Fitting a nanobody to a charged helix and its neighbouring strand

How do you grip a surface where a few greasy side chains sit among many charged ones? Covering hydrocarbon is favourable, but stripping water from a charge is costly unless a polar partner takes its place. This site, on a helix-turn-helix DNA binding domain protein from Caudoviricetes, presents that mixture across a helix, a strand and a loop.

The target sequence: MKDTAPARARTTRTTELTTTRSLTLGDLGAFVRECEGEGWTPDASVTFHQQHGDRPGELSTYSLRVSETR

The starting nanobody: QVQLQESGGGLVQAGGSLRLSCAASGGIDGIYAMAWFRQAPGKAREFAAGIKLLFNKADYEDSVKGRFTISRDNAKNTMYLQMNSLKPEDTAVYYCAARVRDYTGYLSDLKSYNYWGKGTQVTVSS

In silico complex, binder last:
């Protein structure tokens, strides 16, 4: 039998909340509940990202994200 | 207040396709979920498809999985339901519904929806 199996392709698992308005405490609650339902543990690192609109009339986006690569 | 207007219903033969639209207006910033429910004559209103807007995550009743697809156009504040491979059993009035600031429970929970459209008739002939 071979000594090692071939490496599997890497996959990224993400749960992400995105809005074009300011985040609220309700949004944080929704995000936590969704993460719990998807099996994330309390130790999962949460990142916040804000992407500013570059063009006139383009709205900023606000995101909360947990992610892992396997 | 949120106003919902459905369109795109009609008569189609079995195996055919239709695309429903639900345009949302008014106080839309607080909408967490939108869904399609359907009601055949003499039957209870049942969940067909819905989407958690902040997560862009859709869910479907088993009987429509693989045939129905929900999508959105955020610029137009419009949700769509693409219905393919239609069957006579899909005949119903289809209602658009919206849930504001309530992210507990399942998308299928009819009681969690605060705003409803007037419905659009879909009729699938044999």
């Amino acid at each position: 039998m071979k000594d090692t199996a071939p490496a599997r392709a890497r996959t990224t698992r993400t749960t992400e909340l995105t809005t074009t308005r300011s985040l609220t405490l309700g949004d944080l609650g929704a995000f936590v509940r969704e993460c719990e339902g998807e099996g994330w543990t309390p130790d999962a690192s949460v990142t916040f990202h804000q992407q500013h609109g570059d063009r006139p009339g383009e709205l900023s986006t606000y995101s909360l994200r947990v992610s892992e690569t396997r | 207040q949120v106003q919902l207007q459905e369109s795109g219903g009609g008569l189609v033969q079995a195996g055919g396709s239709l695309r429903l639209s639900c345009a949302a207006s008014g106080g839309i910033d607080g909408i967490y979920a939108m869904a399609w429910f359907r009601q055949a004559p003499g039957k209870a209103r049942e969940f067909a498809a819905g989407i958690k807007l902040l997560f862009n995550k859709a869910d479907y009743e088993d009987s429509v999985k693989g045939r129905f697809t929900i999508s959105r156009d955020n610029a137009k504040n419009t949700m769509y339901l693409q219905m393919n491979s239609l069957k006579p059993e899909d005949t119903a009035v289809y209602y658009c519904a919206a849930r504001v600031r309530d992210y507990t429970g399942y998308l299928s929970d009819l009681k969690s929806y605060n705003y409803w459209g007037k419905g659009t008739q879909v009729t699938v002939s044999s």

All structures and binding effects here are computed predictions, and none has been measured. Residues are numbered sequentially along each chain, without an antibody scheme.

Of the nanobody's three binding loops, CDR1 starts with Asp29 against target Arg21, and Tyr32 against target Asp27 and Ala30. In CDR2, Leu54 lies along the target strand, Phe55 sits between strand and helix, and Lys52 and Lys57 pair with glutamates on the helix. A script chooses the swaps and applies them to the baseline, meaning the best design so far.

1. Q: What do G30S in CDR1 and Y106D and L110I in CDR3 do? A: They are predicted to boost binding. None of these positions holds a steady contact before or after, so the contacts do not explain the gain. All three swaps enter the baseline, in which binder Asp102 touches target Ala30, and binder Asp102 and Thr104 meet target Arg33.

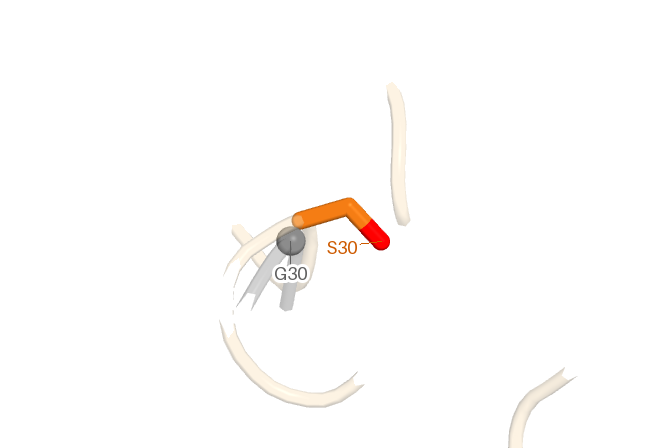
G30S, with no target residue near enough to draw; close-ups show old side chains in gray, new ones in orange and target residues in blue. These views use one predicted model apiece and draw its polar contacts as dashes; the text follows the consensus of the predictions, so the two can differ.

2. Q: How about K52E and F55H in CDR2, with D102E in CDR3? A: Predicted affinity falls sharply. In the baseline, binder Lys52 and Asp102 form salt bridges with target Glu34 and Arg33 respectively, while Phe55 nestles against target Leu17 and Phe31. The design cannot be placed reliably. Charge repulsion at Glu34 and a more polar ring on the greasy patch are both plausible causes.

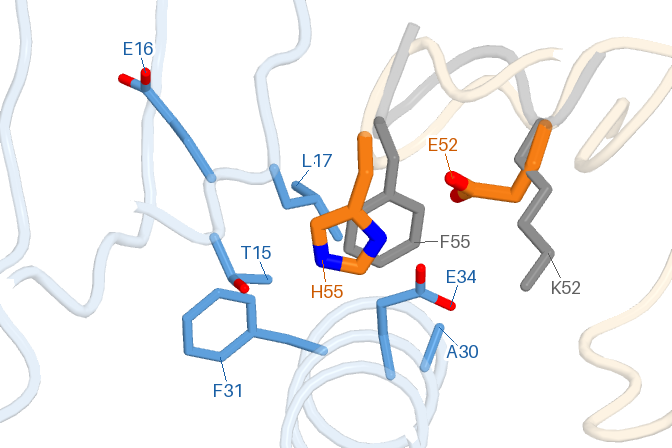
F55H and K52E laid onto the baseline's pose, near target Leu17, Phe31 and Glu34.

3. Q: What follows from G105A and K111S, both in CDR3? A: Predicted binding is reduced. Neither position engages the target in either form, but their loop changes its contacts. Binder Tyr103 now touches target Ala30, while Asp102 loses that contact and its salt bridge to target Arg33. The lost charge pair may outweigh the gain.

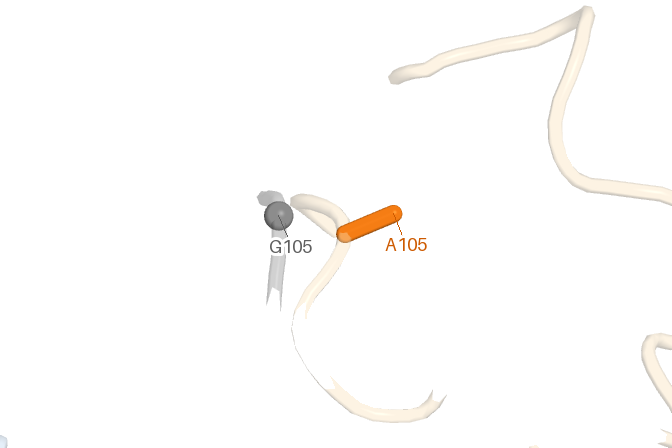
G105A, with no target residue within drawing distance.

4. Q: What if Y32D in CDR1 joins L54N and F55Y in CDR2? A: This is a far poorer predicted binder, with no dependable pose. Binder Tyr32 normally hydrogen-bonds to the side chain and backbone of target Asp27, which an aspartate would probably repel. The other swaps add polarity where binder Leu54 and Phe55 cover target Leu17, so any of the three could contribute.

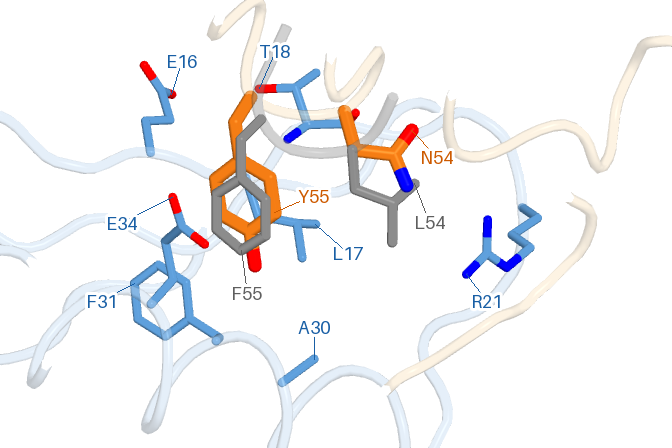
F55Y and L54N beside target Leu17, Thr18, Phe31 and Glu34.

5. Q: How does the combination Y32N, F55L and T104H fare? A: It is predicted to diminish binding greatly. The old side chains meet target Asp27, Phe31 and Arg33 respectively, and the new arrangement is too uncertain to read. Leucine remains greasy and asparagine can hydrogen-bond, but both may lack the reach and flat surface of the rings they replace.

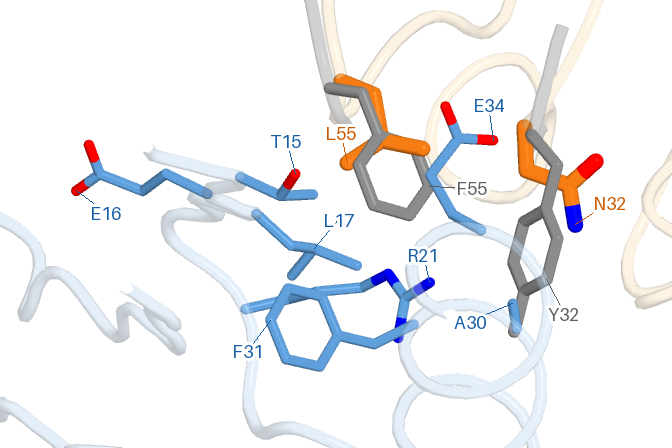
F55L and Y32N with target Leu17, Arg21, Ala30 and Phe31.

6. Q: What happens when two acids become amides, through D29N and D102Q? A: Predicted affinity falls. Binder Asn29 preserves the backbone hydrogen bond and packing with target Arg21. Gln102 rests against target Gly26 and Arg33, but gives up the Ala30 contact and, being neutral, the Arg33 salt bridge. That makes position 102 the likelier cause, although the swaps are not separated.

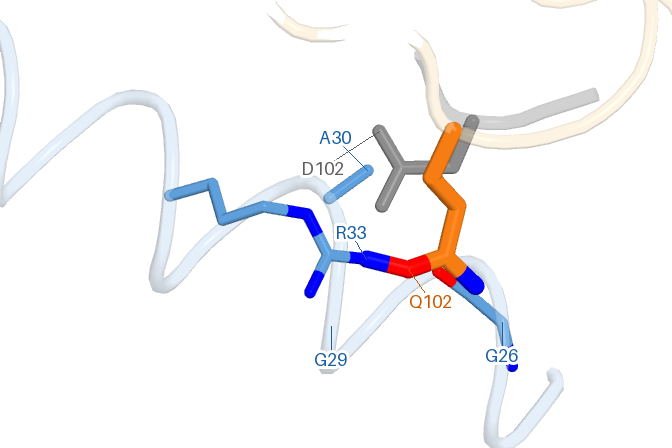
D102Q near target Gly26, Gly29, Ala30 and Arg33.

7. Q: And Y32W together with F55N? A: Predicted binding is greatly reduced, and no convincing complex emerges. Tryptophan is bulkier than tyrosine and has no hydroxyl to offer target Asp27. Small, polar asparagine seems a weak substitute for the phenyl ring that covers target Leu17 and Phe31.

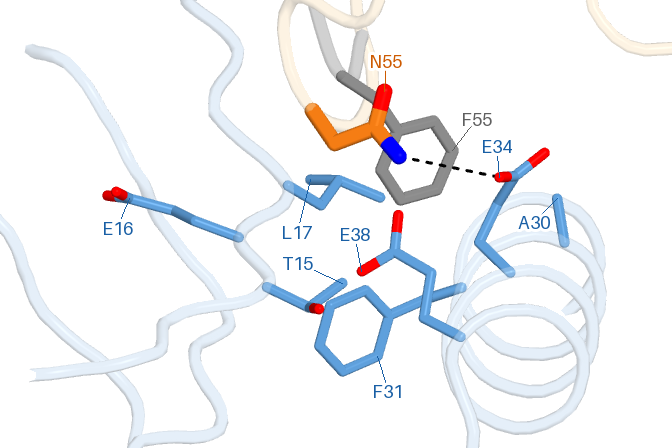
F55N among target Glu16, Leu17, Phe31 and Glu34.

8. Q: What comes of shortening three side chains with D29S, L54V and T104S? A: The design is a poorer predicted binder. Backbone hydrogen bonds to target Arg21 and Thr18 survive. However, binder Ser29 no longer leans on Arg21, Val54 keeps target Leu17 but loses Thr19, and Ser104 lets go of target Arg33. These small losses of packing may add up.

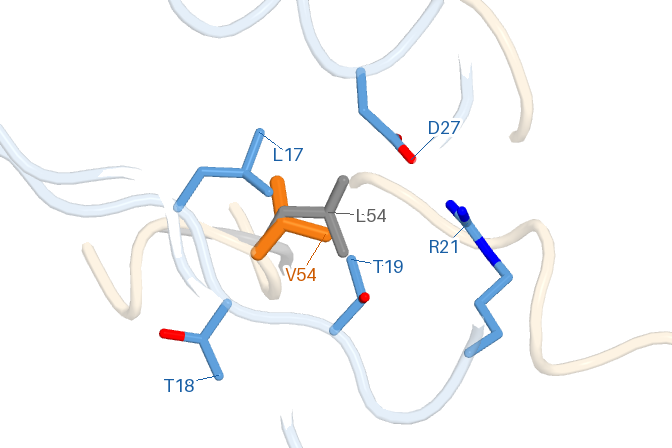
L54V alongside target Leu17, Thr18 and Thr19.

9. Q: Where do Y32F, L54I and K57Y lead? A: Predicted affinity drops steeply, leaving the binding geometry unresolved. Binder Lys57 pairs with target Glu34 and Glu38 in the baseline, and neutral tyrosine cannot replace those salt bridges. The design also removes the hydroxyl facing target Asp27 and alters the branching beside target Leu17, so the cost may be shared.

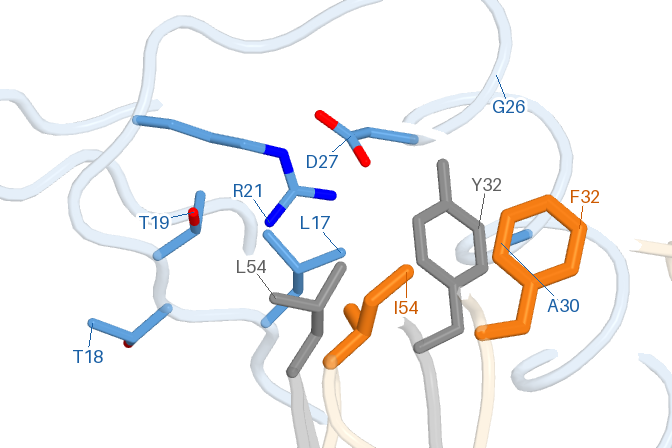
L54I and Y32F with target Leu17, Thr19, Asp27 and Ala30.

10. Q: What is the effect of D29E and Y32F, both in CDR1? A: They are predicted to diminish binding. Binder Glu29 holds target Arg21 as aspartate does. Phe32 still touches target Ala30, but the hydrogen bonding to target Asp27 disappears. This suggests that the tyrosine hydroxyl contributes something the ring alone cannot.

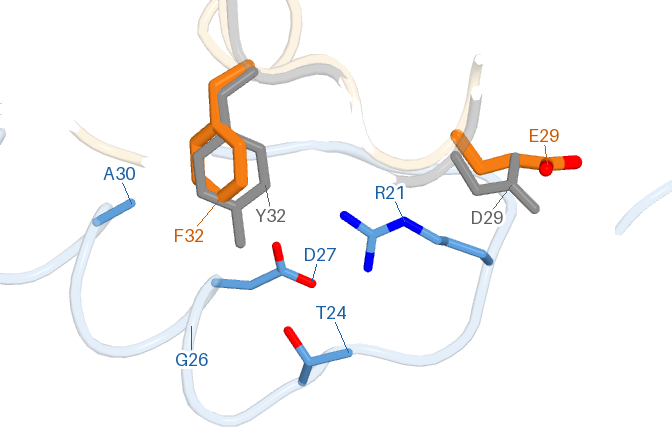
Y32F and D29E near target Arg21, Asp27 and Ala30.

11. Q: What if Y32F is paired with L54V? A: Predicted binding is much reduced, and the nanobody has no trustworthy placement. Each swap appears in an earlier design that retains a pose. Perhaps losing the hydroxyl at target Asp27 and the reach toward target Thr19 together is more than this interface can absorb.

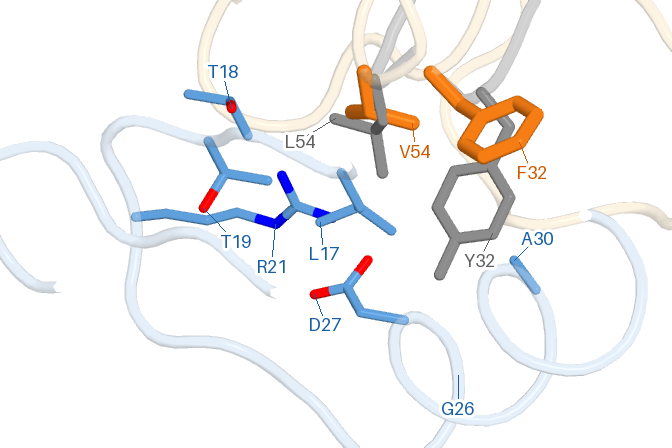
L54V and Y32F beside target Leu17, Thr19, Asp27 and Ala30.

12. Q: How do D29F, Y32N and G105A work out? A: The result is a much poorer predicted binder whose contacts cannot be assigned. Binder Asp29, next to target Arg21, becomes a bulky hydrophobe, and Asn32 is probably too short to span target Asp27 and Ala30 as tyrosine does. Position 105 has no direct contact to lose.

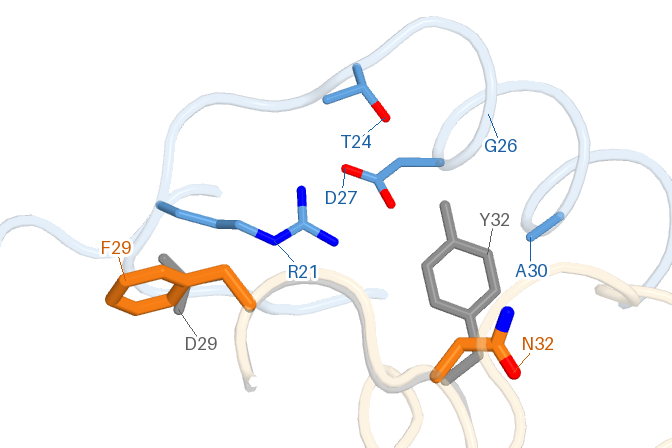
Y32N and D29F with target Arg21, Thr24, Asp27 and Ala30.

13. Q: What about moving a hydroxyl from one ring to another, with Y32F and F55Y? A: Predicted affinity falls a long way, and the model finds no clear way to dock. One reading is that the hydroxyl leaves a good partner, target Asp27, for a spot near target Leu17 and Phe31 where it is crowded or cut off from water.

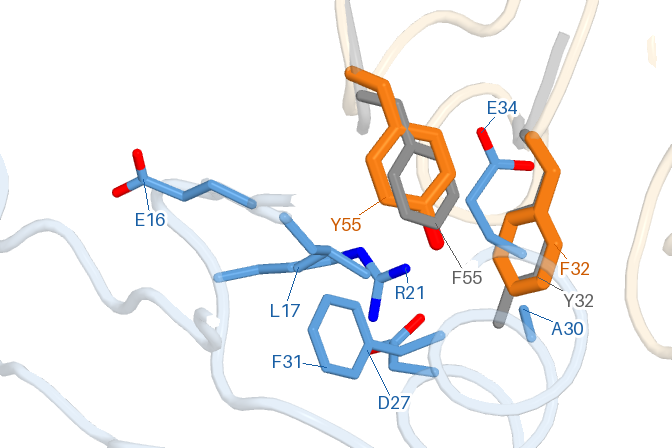
F55Y and Y32F among target Leu17, Asp27, Phe31 and Glu34.

14. Q: What do T104V and G105A do in CDR3? A: They are predicted to boost binding greatly. Neither new residue keeps a steady hold on the target, and Thr104's contact with target Arg33 goes. Instead, binder Tyr103 settles against target Ala30 and Arg33 and hydrogen-bonds to Glu34. Binder Asp102 leaves Ala30 but, unlike in design 3, keeps its salt bridge. The swaps may favour a loop shape that lets both residues engage, and both enter the baseline.

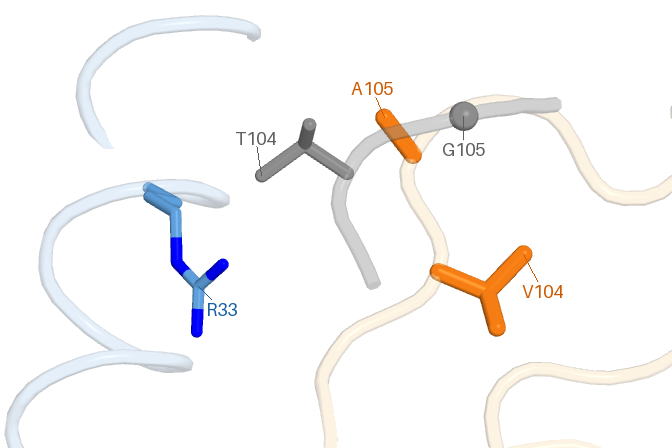
T104V and G105A with target Arg33.

15. Q: How does this baseline respond to D29A and L54Y? A: Predicted binding is essentially unchanged. Binder Ala29 loses touch with target Arg21, but neighbouring Ser30 picks up a hydrogen bond to it, possibly compensating. Tyr54 reproduces leucine's contacts with target Leu17 and Thr19 and its backbone bond to Thr18. The swaps are not kept.

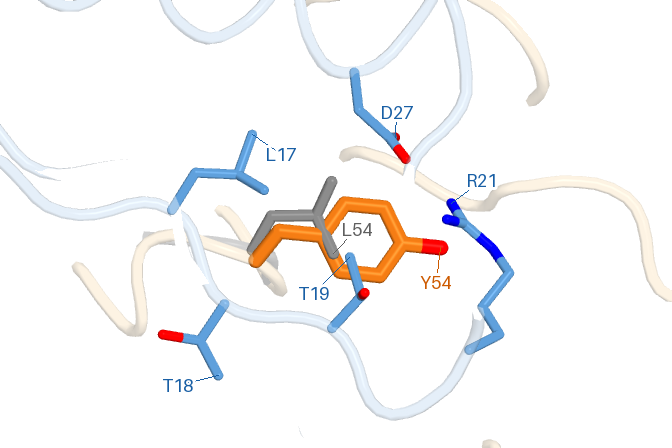
L54Y beside target Leu17, Thr18 and Thr19.

16. Q: And L54F, with R101N and I110L in CDR3? A: Predicted affinity stays about level, so the baseline stands. Binder Phe54 lies against target Leu17 and Thr19 and retains the backbone pairing with Thr18, which suggests room for a ring but little reward. Positions 101 and 110 make no lasting contact in either form.

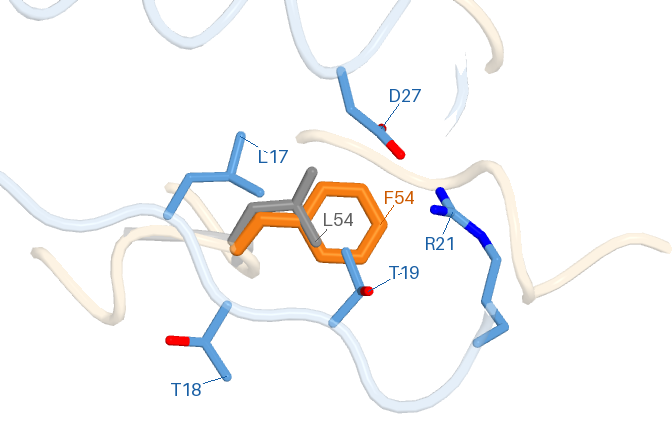
L54F next to target Leu17, Thr18 and Thr19.

17. Q: What results from Y32T, F55I and D102E? A: This design is a far poorer predicted binder, with no settled pose. Short, branched side chains probably cannot replace the rings at target Asp27 and Phe31. Glu102 keeps the charge that pairs with target Arg33, but the effect of its extra length cannot be separated out.

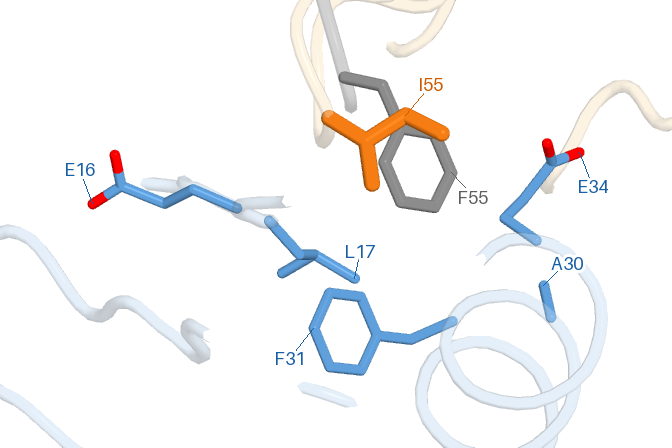
F55I among target Glu16, Leu17, Phe31 and Glu34.

18. Q: What happens with Y32R and Y103M? A: Predicted binding is sharply reduced. Binder Arg32 forms a salt bridge with target Asp27 but loses tyrosine's packing and its bond to the target backbone. Met103 touches only target Ala30, giving up Arg33 and Glu34, and binder Asp102 loses its salt bridge too. A new charge pair apparently cannot repay these losses.

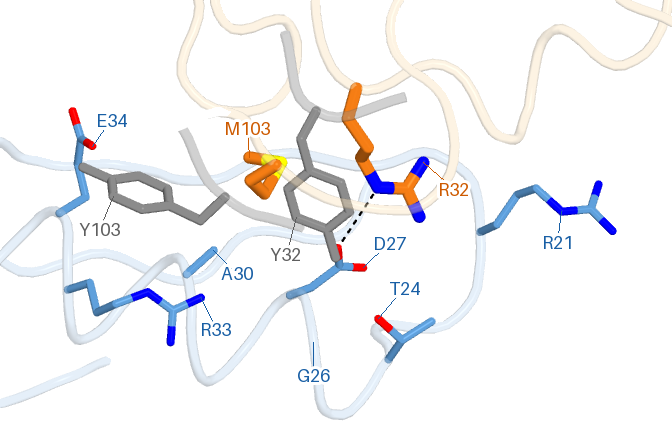
Y32R and Y103M with target Asp27, Ala30, Arg33 and Glu34.

The best overall is design 14, carrying G30S, T104V, G105A, Y106D and L110I. It is a far better predicted binder than the starting nanobody, although its interface is modelled with only moderate confidence.

Its sequence: QVQLQESGGGLVQAGGSLRLSCAASGGIDSIYAMAWFRQAPGKAREFAAGIKLLFNKADYEDSVKGRFTISRDNAKNTMYLQMNSLKPEDTAVYYCAARVRDYVADLSDIKSYNYWGKGTQVTVSS

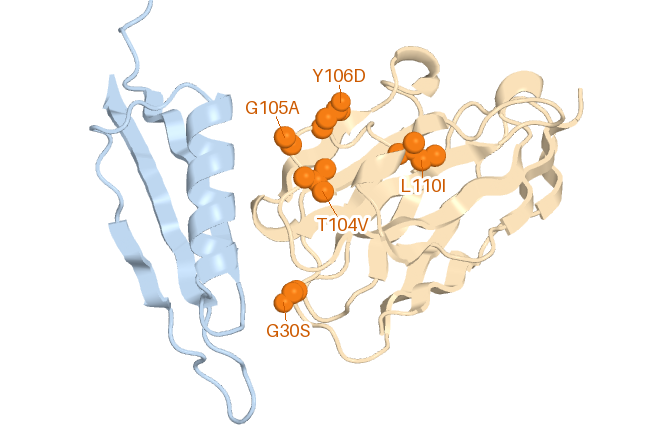
The final complex, with the target in pale blue, the binder in pale orange and side chains that differ from the start as orange spheres.

So what does this target want? The predictions favour aromatic rings bordered by matching charges. Binder Tyr32 offers a ring to target Gly26 and Ala30 and hydrogen bonds to Asp27. Phe55 covers target Leu17 and Phe31, and Tyr103 lies along the helix, bonding to target Glu34. Around them, binder Lys52 and Lys57 meet the acidic patch of target Glu34 and Glu38, while Asp102 pairs with target Arg33.

Binder position 54 appears to accept leucine or an aromatic ring, each reaching target Leu17 and Thr19 while the backbone pairs with Thr18. Position 29 also has some latitude. CDR3 residues outside the interface deserve attention, since none of the retained side chains steadily touches the target.

The predictions argue against replacing Tyr32 or Phe55, shortening position 54, and removing or reversing the paired charges. Because every design combines swaps, these preferences are inferred from recurring patterns and modelled contacts.